# Nanobody substitutions against a DUF1579 domain-containing protein

The target is a DUF1579 domain-containing protein from an Alphaproteobacteria bacterium, and the sequence used may be one domain of it. Its site consists mostly of beta strands, with a few loop residues.

Target sequence: MISRAITVSFFTALISGSALAQTPPALPEAAPGRVFCEQTVSYHLADPAIIPEPYRRFLGAWSDAAWDANTCAALIVDDVHPDGAASIVYVYGPMGPNSRVHGGVLHGTGIIRYNELRFQNSDGTQFTFRPAIADLVGHMTTPSGQTYEADFKKTF

Starting nanobody (VHH): EVQLVESGGGLVQPGGSLTLSCAASGFTISTHLMAWYRQAPGKKRELVAGIFFGGYAEYMDSVKGRFTISRDNAKNSVYLQMNSLRAEDTAVYYCATYRAGFKLYNRDSDPDLWGQGTLVTVSS

Predicted starting complex, target first:
């Protein structure tokens, strides 16, 4: 009885059920959470082979850095597009047992131009990173104009 | 000319599923943070899910495990797969992006560009 109504309902449900066809391939869970600056961080590194040569040197995790005696920092560059736009994860946290810095993990976009990666925080703090031999040399400039420098060492 | 157009909203029973789509035109999403927001009647607009161009995705607590955000840069589109829908998921869903320059994401910042919205109603 009423095979037409059943057929239409099932067809509509099958179309809605084709959400499986729109589900992306399960992203591999990001590499097991690594700890930088007491923060657990997840990321997805792009294949270096698809990154243009001028930008490839920025790809990876850069750590073992501190802006000052209290503030640990790390930077992950997990992808770079041909126009120089970079996917970044900026990590900060306490440096040493007496630091009262509250840490965080901030995702964003940077730009690579003339061998320099730059981005800003929403409060106007500016960040730049330049390759130096095996490291990145980072600069952080606050809205008040105070400048910090740190060496970011390649972790991977 | 720059716009985001949502589709896929509709009426669904509790426990059902919907897939929302967002097509961008006039710009390329490949280097943008893309997000879905929703606004229920009488409530403030709230972030549901965001996806960074590096693939990291973030969800509000109440949708974790039920909703999946994804992007397809070749189709210049973003999707929200919504499973196990509940009455409290009833809202207008908006696709959004941040057009501002090269910066760290701040959850308190509002997106610069919004779609028109698509209504999702979860009701028996």
């Amino acid at each position: 009885m009423i095979s037409r109504a059943i057929t239409v309902s099932f067809f509509t449900a099958l179309i809605s059920g084709s959400a499986l066809a729109q589900t992306p391939p399960a992203l591999p869970e990001a590499a097991p959470g690594r700890v930088f600056c007491e923060q657990t961080v997840s990321y997805h590194l792009a294949d270096p082979a698809i990154i243009p040569e001028p930008y490839r040197r920025f790809l990876g995790a850069w750590s073992d850095a501190a802006w000052d005696a209290n503030t640990c920092a790390a930077l992950i560059v997990d992808d770079v597009h041909p126009d120089g736009a970079a996917s970044i994860v900026y990590v900060y946290g306490p440096m040493g047992p007496n630091s009262r810095v509250h840490g965080g993990v901030l995702h964003g976009t940077g730009i690579i131009r003339y061998n320099e990666l730059r981005f800003q925080n929403s409060d106007g703090t500016q960040f730049t990173f330049r390759p130096a031999i095996a490291d990145l040399v980072g600069h952080m400039t606050t809205p008040s104009g105070q400048t910090y420098e740190a060496d970011f060492k390649k972790t991977f | 000319e720059v716009q985001l157009v949502e589709s896929g909203g509709g009426l669904v029973q509790p426990g059902g599923s919907l897939t929302l789509s967002c097509a961008a035109s006039g710009f390329t999403i490949s280097t943008h943070l893309m997000a879905w927001y929703r606004q229920a009647p009488g409530k403030k607009r709230e972030l549901v899910a965001g996806i960074f161009f590096g693939g990291y995705a973030e969800y509000m607590d109440s949708v974790k495990g039920r909703f999946t955000i994804s992007r397809d840069n070749a189709k210049n589109s973003v999707y929200l797969q919504m499973n196990s829908l509940r009455a409290e998921d009833t809202a207008v869903y908006y696709c959004a992006t941040y057009r501002a320059g090269f910066k760290l994401y701040n959850r308190d910042s509002d997106p610069d560009l919004w779609g028109q919205g698509t209504l999702v109603t979860v009701s028996s």

Every structure and outcome here is computed, so the comparisons reflect predicted interface quality rather than measured affinity. Numbering is sequential along each chain, and residues belong to the nanobody unless identified as the target's. Each variant is built from and compared with the parent, the best design so far.

1. What follows from G to L at position 54, Y to T at 56 and L to W at 104? The variant scores far below the parent and has no reliable pose. In the parent, CDR3 residue L104 nestles against target Y90, L106, F119 and N121. Tryptophan may be too large there, although the CDR2 substitutions could also contribute.

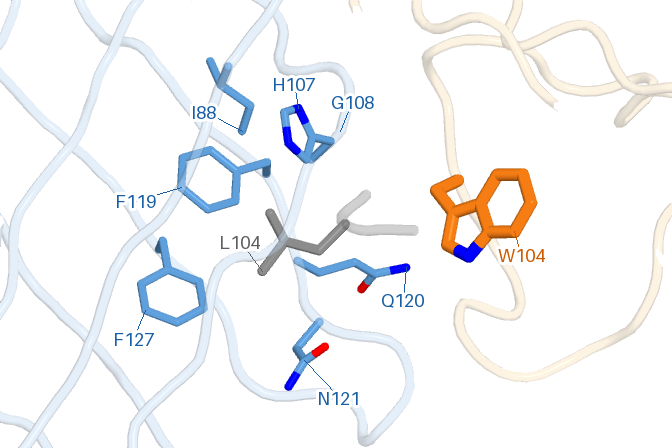
L to W at position 104, overlaid on the parent's pose, with the old side chain gray, the new one orange and target residues, including F119 and N121, blue. These views use one predicted model apiece and draw its polar contacts as dashes; a bond that most other predictions lack is treated as absent in the text.

2. How does the design fare with T to V at position 31, G to N at 55 and Y to F at 105? It scores below the parent. T31 in CDR1 rests against target H81 and A85, while Y105 pairs its backbone with target H107. Both positions lose a hydroxyl, but the new pose is too uncertain to show whether that matters.

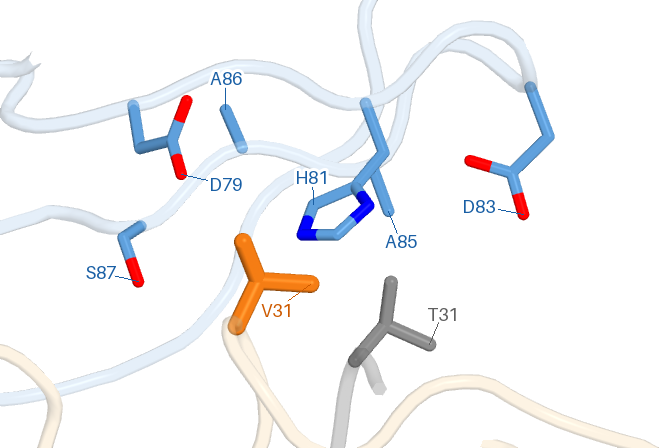
T to V at position 31, with target H81, D83 and A85.

3. What is the effect of F to H at position 53, K to H at 103 and Y to M at 105? The set is predicted to destabilize the complex. F53 lies against target H81, A86, S87 and T109, where the more polar histidine may pack less well. No dependable pose is available to confirm this.

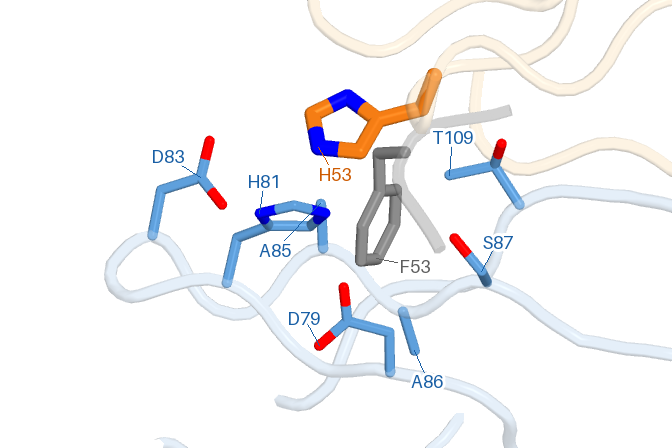
F to H at position 53, with target H81, A86, S87 and T109.

4. Where do T to I at position 31, F to R at 53 and L to E at 104 leave the design? It scores far below the parent, with its placement unresolved. Two hydrophobic contact residues become charged, and the cost of removing water from those charges is a plausible cause.

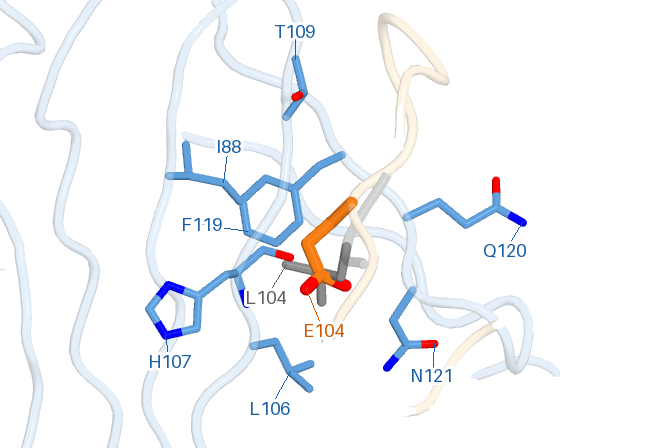
L to E at position 104, with target L106, F119 and N121.

5. What about T to L at position 31, F to K at 102 and N to S at 106? These substitutions are predicted to destabilize the complex greatly, and the new contacts are uncertain. F102 covers target T109, G110 and I111, and N106 hydrogen-bonds to target S122. Lysine may be a poor replacement for a flat, nonpolar ring on that strand.

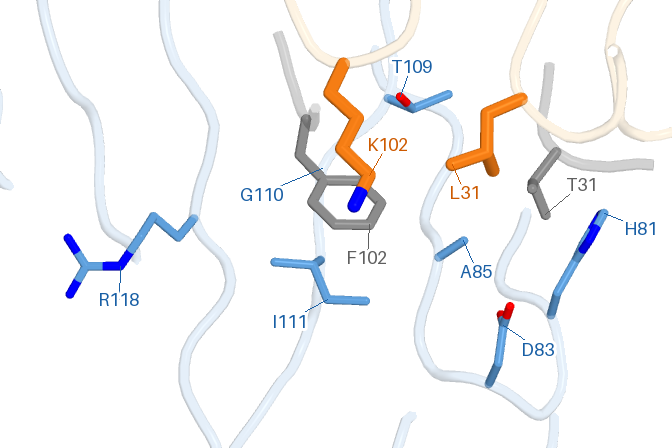
F to K at position 102 and T to L at 31, with target H81, A85, T109 and I111.

6. How do S to I at position 30, T to V at 31 and L to D at 104 compare with the parent? The variant scores far below it and cannot be placed reliably. S30 only grazes target H81, so suspicion falls more on aspartate, which is short and charged where leucine meets largely hydrophobic neighbours.

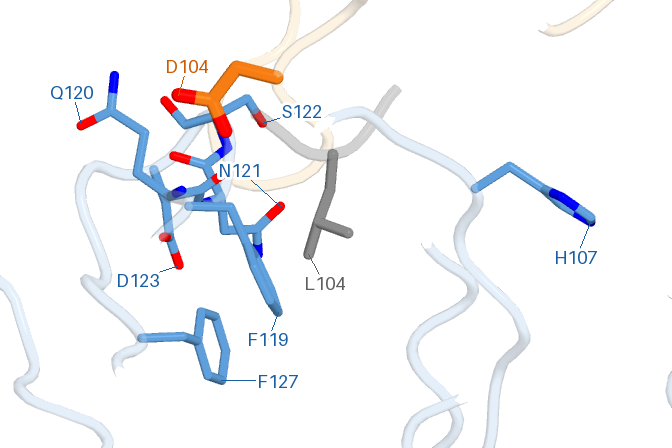
L to D at position 104, overlaid on the parent's pose, with target F119, Q120 and N121.

7. What happens with F to Y at position 53, Y to G at 56 and K to E at 103? The result scores far below the parent, without a trustworthy pose. Glycine removes the ring that leans on target H107, glutamate reverses the charge beside target Q120, and tyrosine adds a hydroxyl at a packed position. Any of these could be responsible.

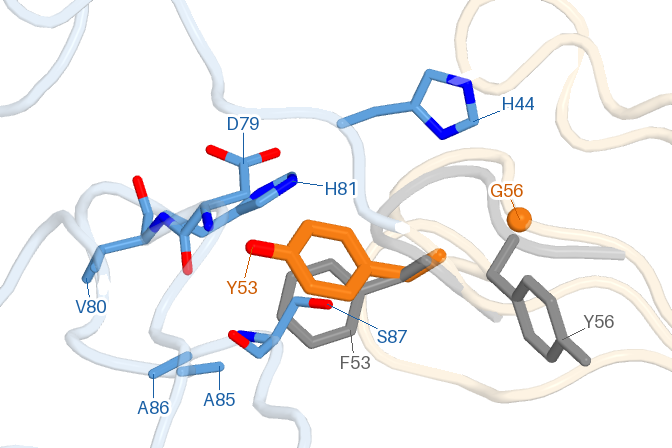
F to Y at position 53 and Y to G at 56, overlaid on the parent's pose, with target H44, H81 and S87.

8. What comes of F to I at position 53, G to N at 54 and A to T at 100? This variant scores far above the parent and replaces it. I53 keeps phenylalanine's partners, adding target A85 and a backbone hydrogen bond to target H81. N54 packs against target D79 and S87, whereas glycine hardly reaches the surface, and T100 only brushes target Q120. The pose shifts: Y56 gains target H44, T31 leaves target H81, and K103 and S109 replace N106 in hydrogen-bonding to target S122. A closer CDR2 fit seems likely, though no substitution is isolated.

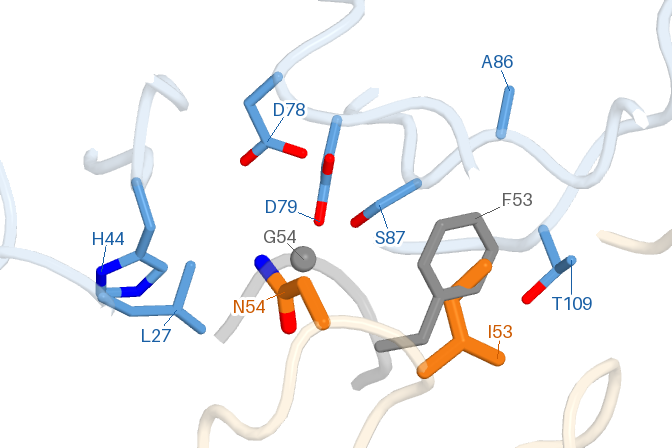
F to I at position 53 and G to N at 54, with target D79, A86, S87 and T109.

9. How does this parent respond to F to I at position 52, I to F at 53 and N to S at 54? The combination is predicted to destabilize the complex strongly, leaving no clear pose. It removes the ring beside target H107 and reshapes both residues that meet target S87, which may spoil the fit of CDR2.

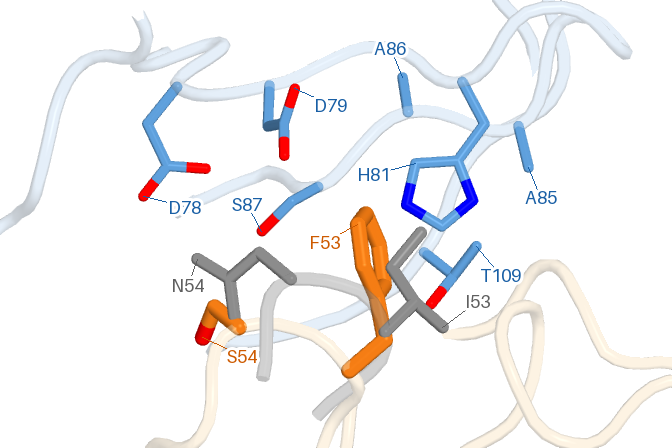
I to F at position 53 and N to S at 54, with target D79, H81 and S87.

10. What do F to R at position 52, I to V at 53 and G to D at 101 produce? The variant scores far below the parent. Its contacts are unresolved, but it shortens the well-packed I53 and introduces charges at positions near target H107 and T109, any of which may be unfavorable.

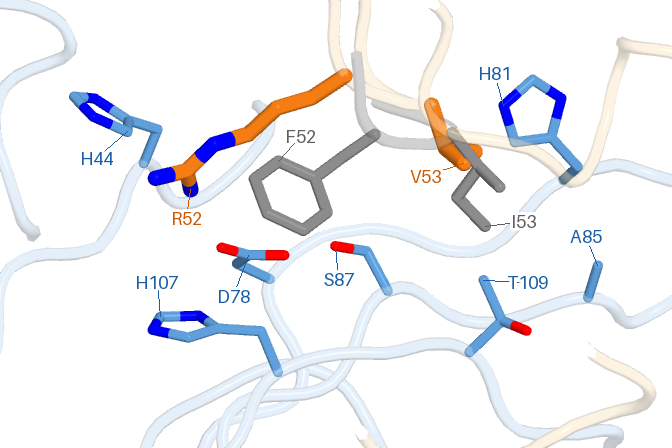
I to V at position 53 and F to R at 52, with target H81, S87 and H107.

11. What results from L to Y at position 33, N to S at 106 and S to H at 109? The design scores above the parent, and all three substitutions are carried forward. H109 packs against target S122 in place of serine's hydrogen bond, perhaps offering a broader surface. Position 33 still has no steady target contact, and position 106 still only skims target L106, so the contacts do not clearly explain the gain.

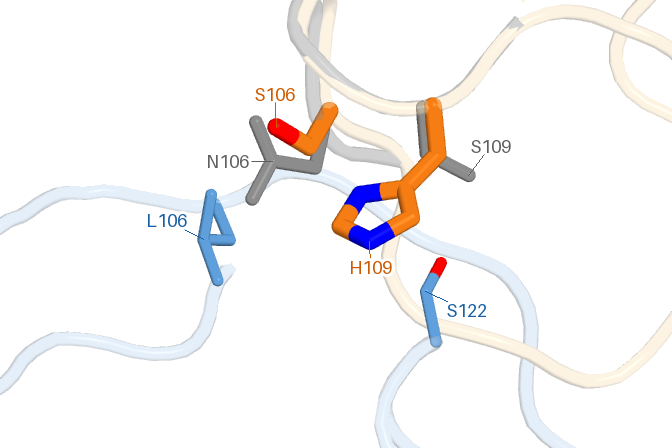
S to H at position 109 and N to S at 106, with target L106 and S122.

12. How does the complex respond to I to F at position 53, N to G at 54 and H to S at 109? These reversions are predicted to destabilize it greatly, and no firm pose emerges. In the parent, N54 hydrogen-bonds to target S87 and packs against target D79, whereas glycine has no side chain to offer. The retained Y33, T100 and S106 evidently cannot make up for the three reversions.

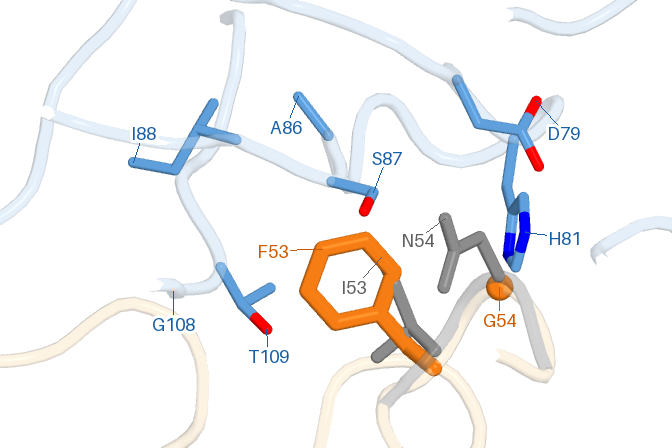
I to F at position 53 and N to G at 54, overlaid on the parent's pose, with target D79, H81 and S87.

13. What is predicted for G to L at position 55, L to F at 104 and Y to G at 105? The variant scores far below the parent, with an uncertain pose. The parent's Y105 lies on target G108 and hydrogen-bonds to target T109. Glycine removes that side chain and may loosen the backbone pairing, while phenylalanine may crowd leucine's niche.

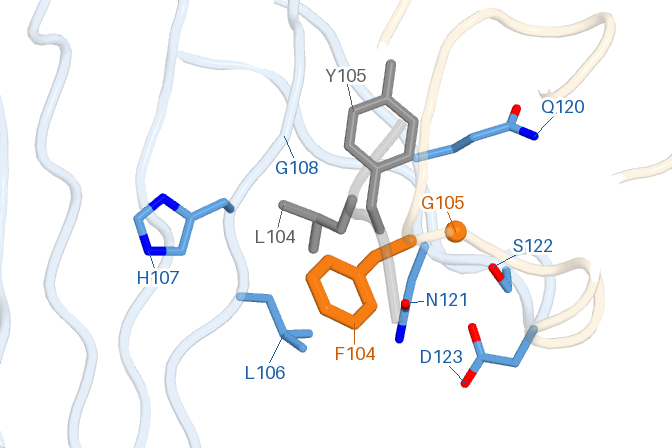
L to F at position 104 and Y to G at 105, overlaid on the parent's pose, with target H107, G108 and N121.

14. Where does a variant with T to I at position 31, L to V at 104 and H to T at 109 stand? It scores far below the parent. V104 keeps the backbone bond to target Q120 but trades target Y90 and N121 for target I88, H107 and G108, perhaps because of its shorter reach. I31 exchanges target A85 for a backbone hydrogen bond to target T109, and nanobody position 109 loses steady contact. As the pose shifts, I53 leaves target A86, and N54 and K103 lose their hydrogen bonds to target S87 and S122.

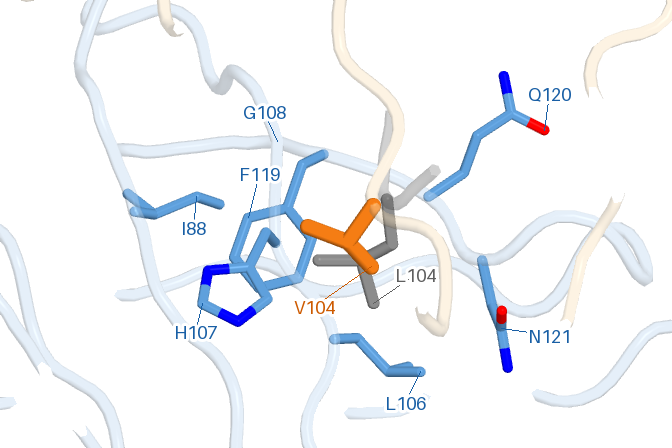
L to V at position 104, with target I88, L106, G108 and F119.

15. What follows from F to Q at position 52, G to R at 55 and Y to W at 105? Together they are predicted to destabilize the complex. Q52 adds hydrogen bonds to target S87 and H107, and R55 reaches target P25 and L27. W105 keeps its backbone pairing but loses target G108 and T109, and in the shifted pose K103 no longer bonds to target S122. The added contacts apparently fail to repay these losses.

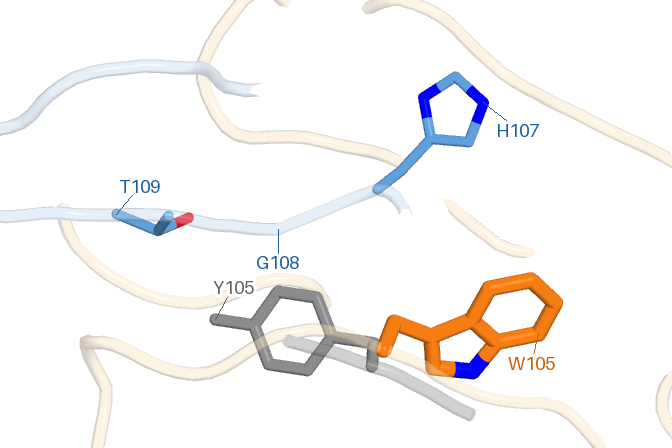
Y to W at position 105, with target H107, G108 and T109.

16. How does the design fare with I to E at position 53, L to Y at 104 and S to R at 106? It scores far below the parent and lacks a credible pose. A charge at 53 and a bulky, hydroxyl-bearing ring at 104 may disrupt packing in CDR2 and CDR3 at once.

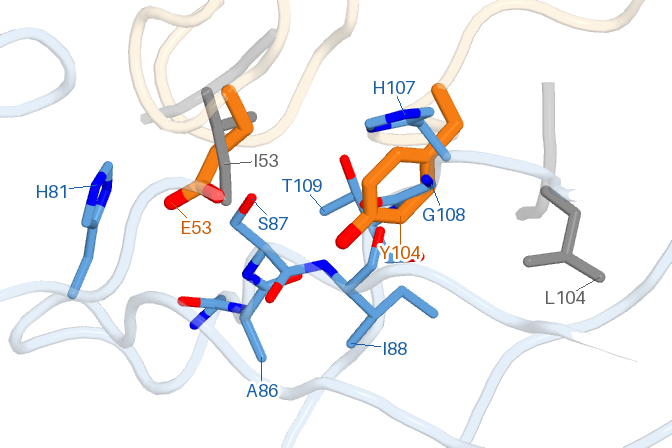
L to Y at position 104 and I to E at 53, overlaid on the parent's pose, with target H81, S87, I88 and H107.

17. What is the effect of I to V at position 53, Y to R at 56 and K to N at 103? The set is predicted to destabilize the complex substantially. Y56 rests on target H44 and H107, while K103 reaches target Q120 and S122. Losing the ring and shortening two side chains may cost contacts, though the variant cannot be placed with confidence.

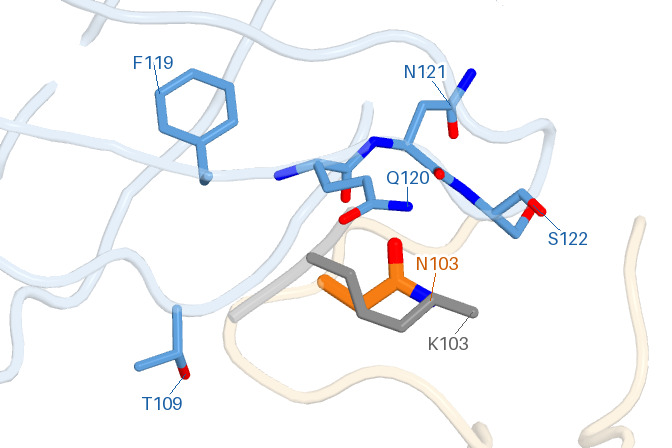
K to N at position 103, with target T109, Q120 and S122.

18. What happens with N to G at position 54, K to G at 103 and H to S at 109? The variant scores far below the parent, and its pose is unresolved. It gives up side chains that meet target D79, S87, Q120 and S122. Glycine at 103 may also loosen the backbone that pairs with target T109.

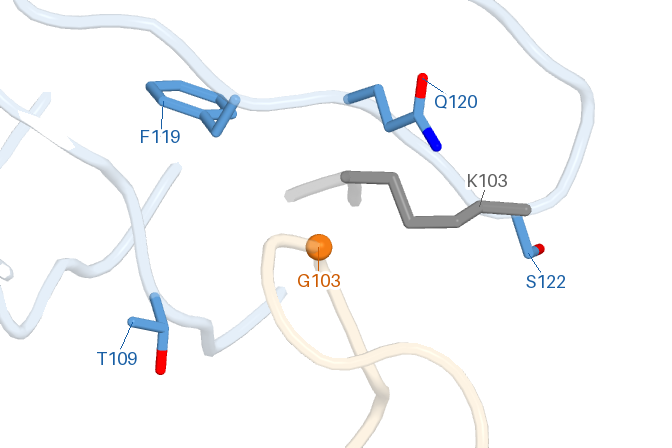
K to G at position 103, with target T109, Q120 and S122.

The best design overall is variant 11: EVQLVESGGGLVQPGGSLTLSCAASGFTISTHYMAWYRQAPGKKRELVAGIFINGYAEYMDSVKGRFTISRDNAKNSVYLQMNSLRAEDTAVYYCATYRTGFKLYSRDHDPDLWGQGTLVTVSS

It carries Y33, I53, N54, T100, S106 and H109 and scores far above the start, with moderate confidence in its predicted interface.

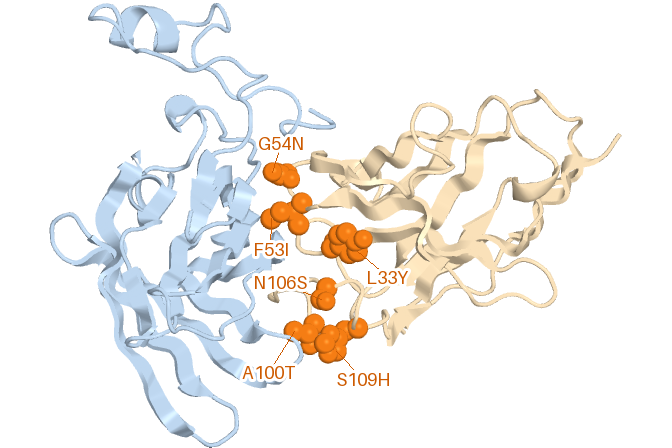
The final complex, with the target pale blue, the nanobody pale orange and side chains that differ from the start as orange spheres.

The predictions favor a CDR3 whose backbone, at positions 102 to 105, hydrogen-bonds to target H107, T109 and Q120. Its preferred side chains are phenylalanine at 102, a long lysine at 103, leucine at 104 against target Y90, L106 and F119, and tyrosine at 105. Histidine at 109 adds packing on target S122. In CDR2, they favor branched, nonpolar isoleucine at 53 together with hydrogen-bonding asparagine at 54, flanked by aromatic rings at 52 and 56 against target H107.

They disfavor variants that put charge at 53, 102 or 104, resize L104, or strip contact residues to glycine, and extra hydrogen bonds do not guarantee a predicted gain. Because every variant combines substitutions, these preferences at individual positions remain inferences.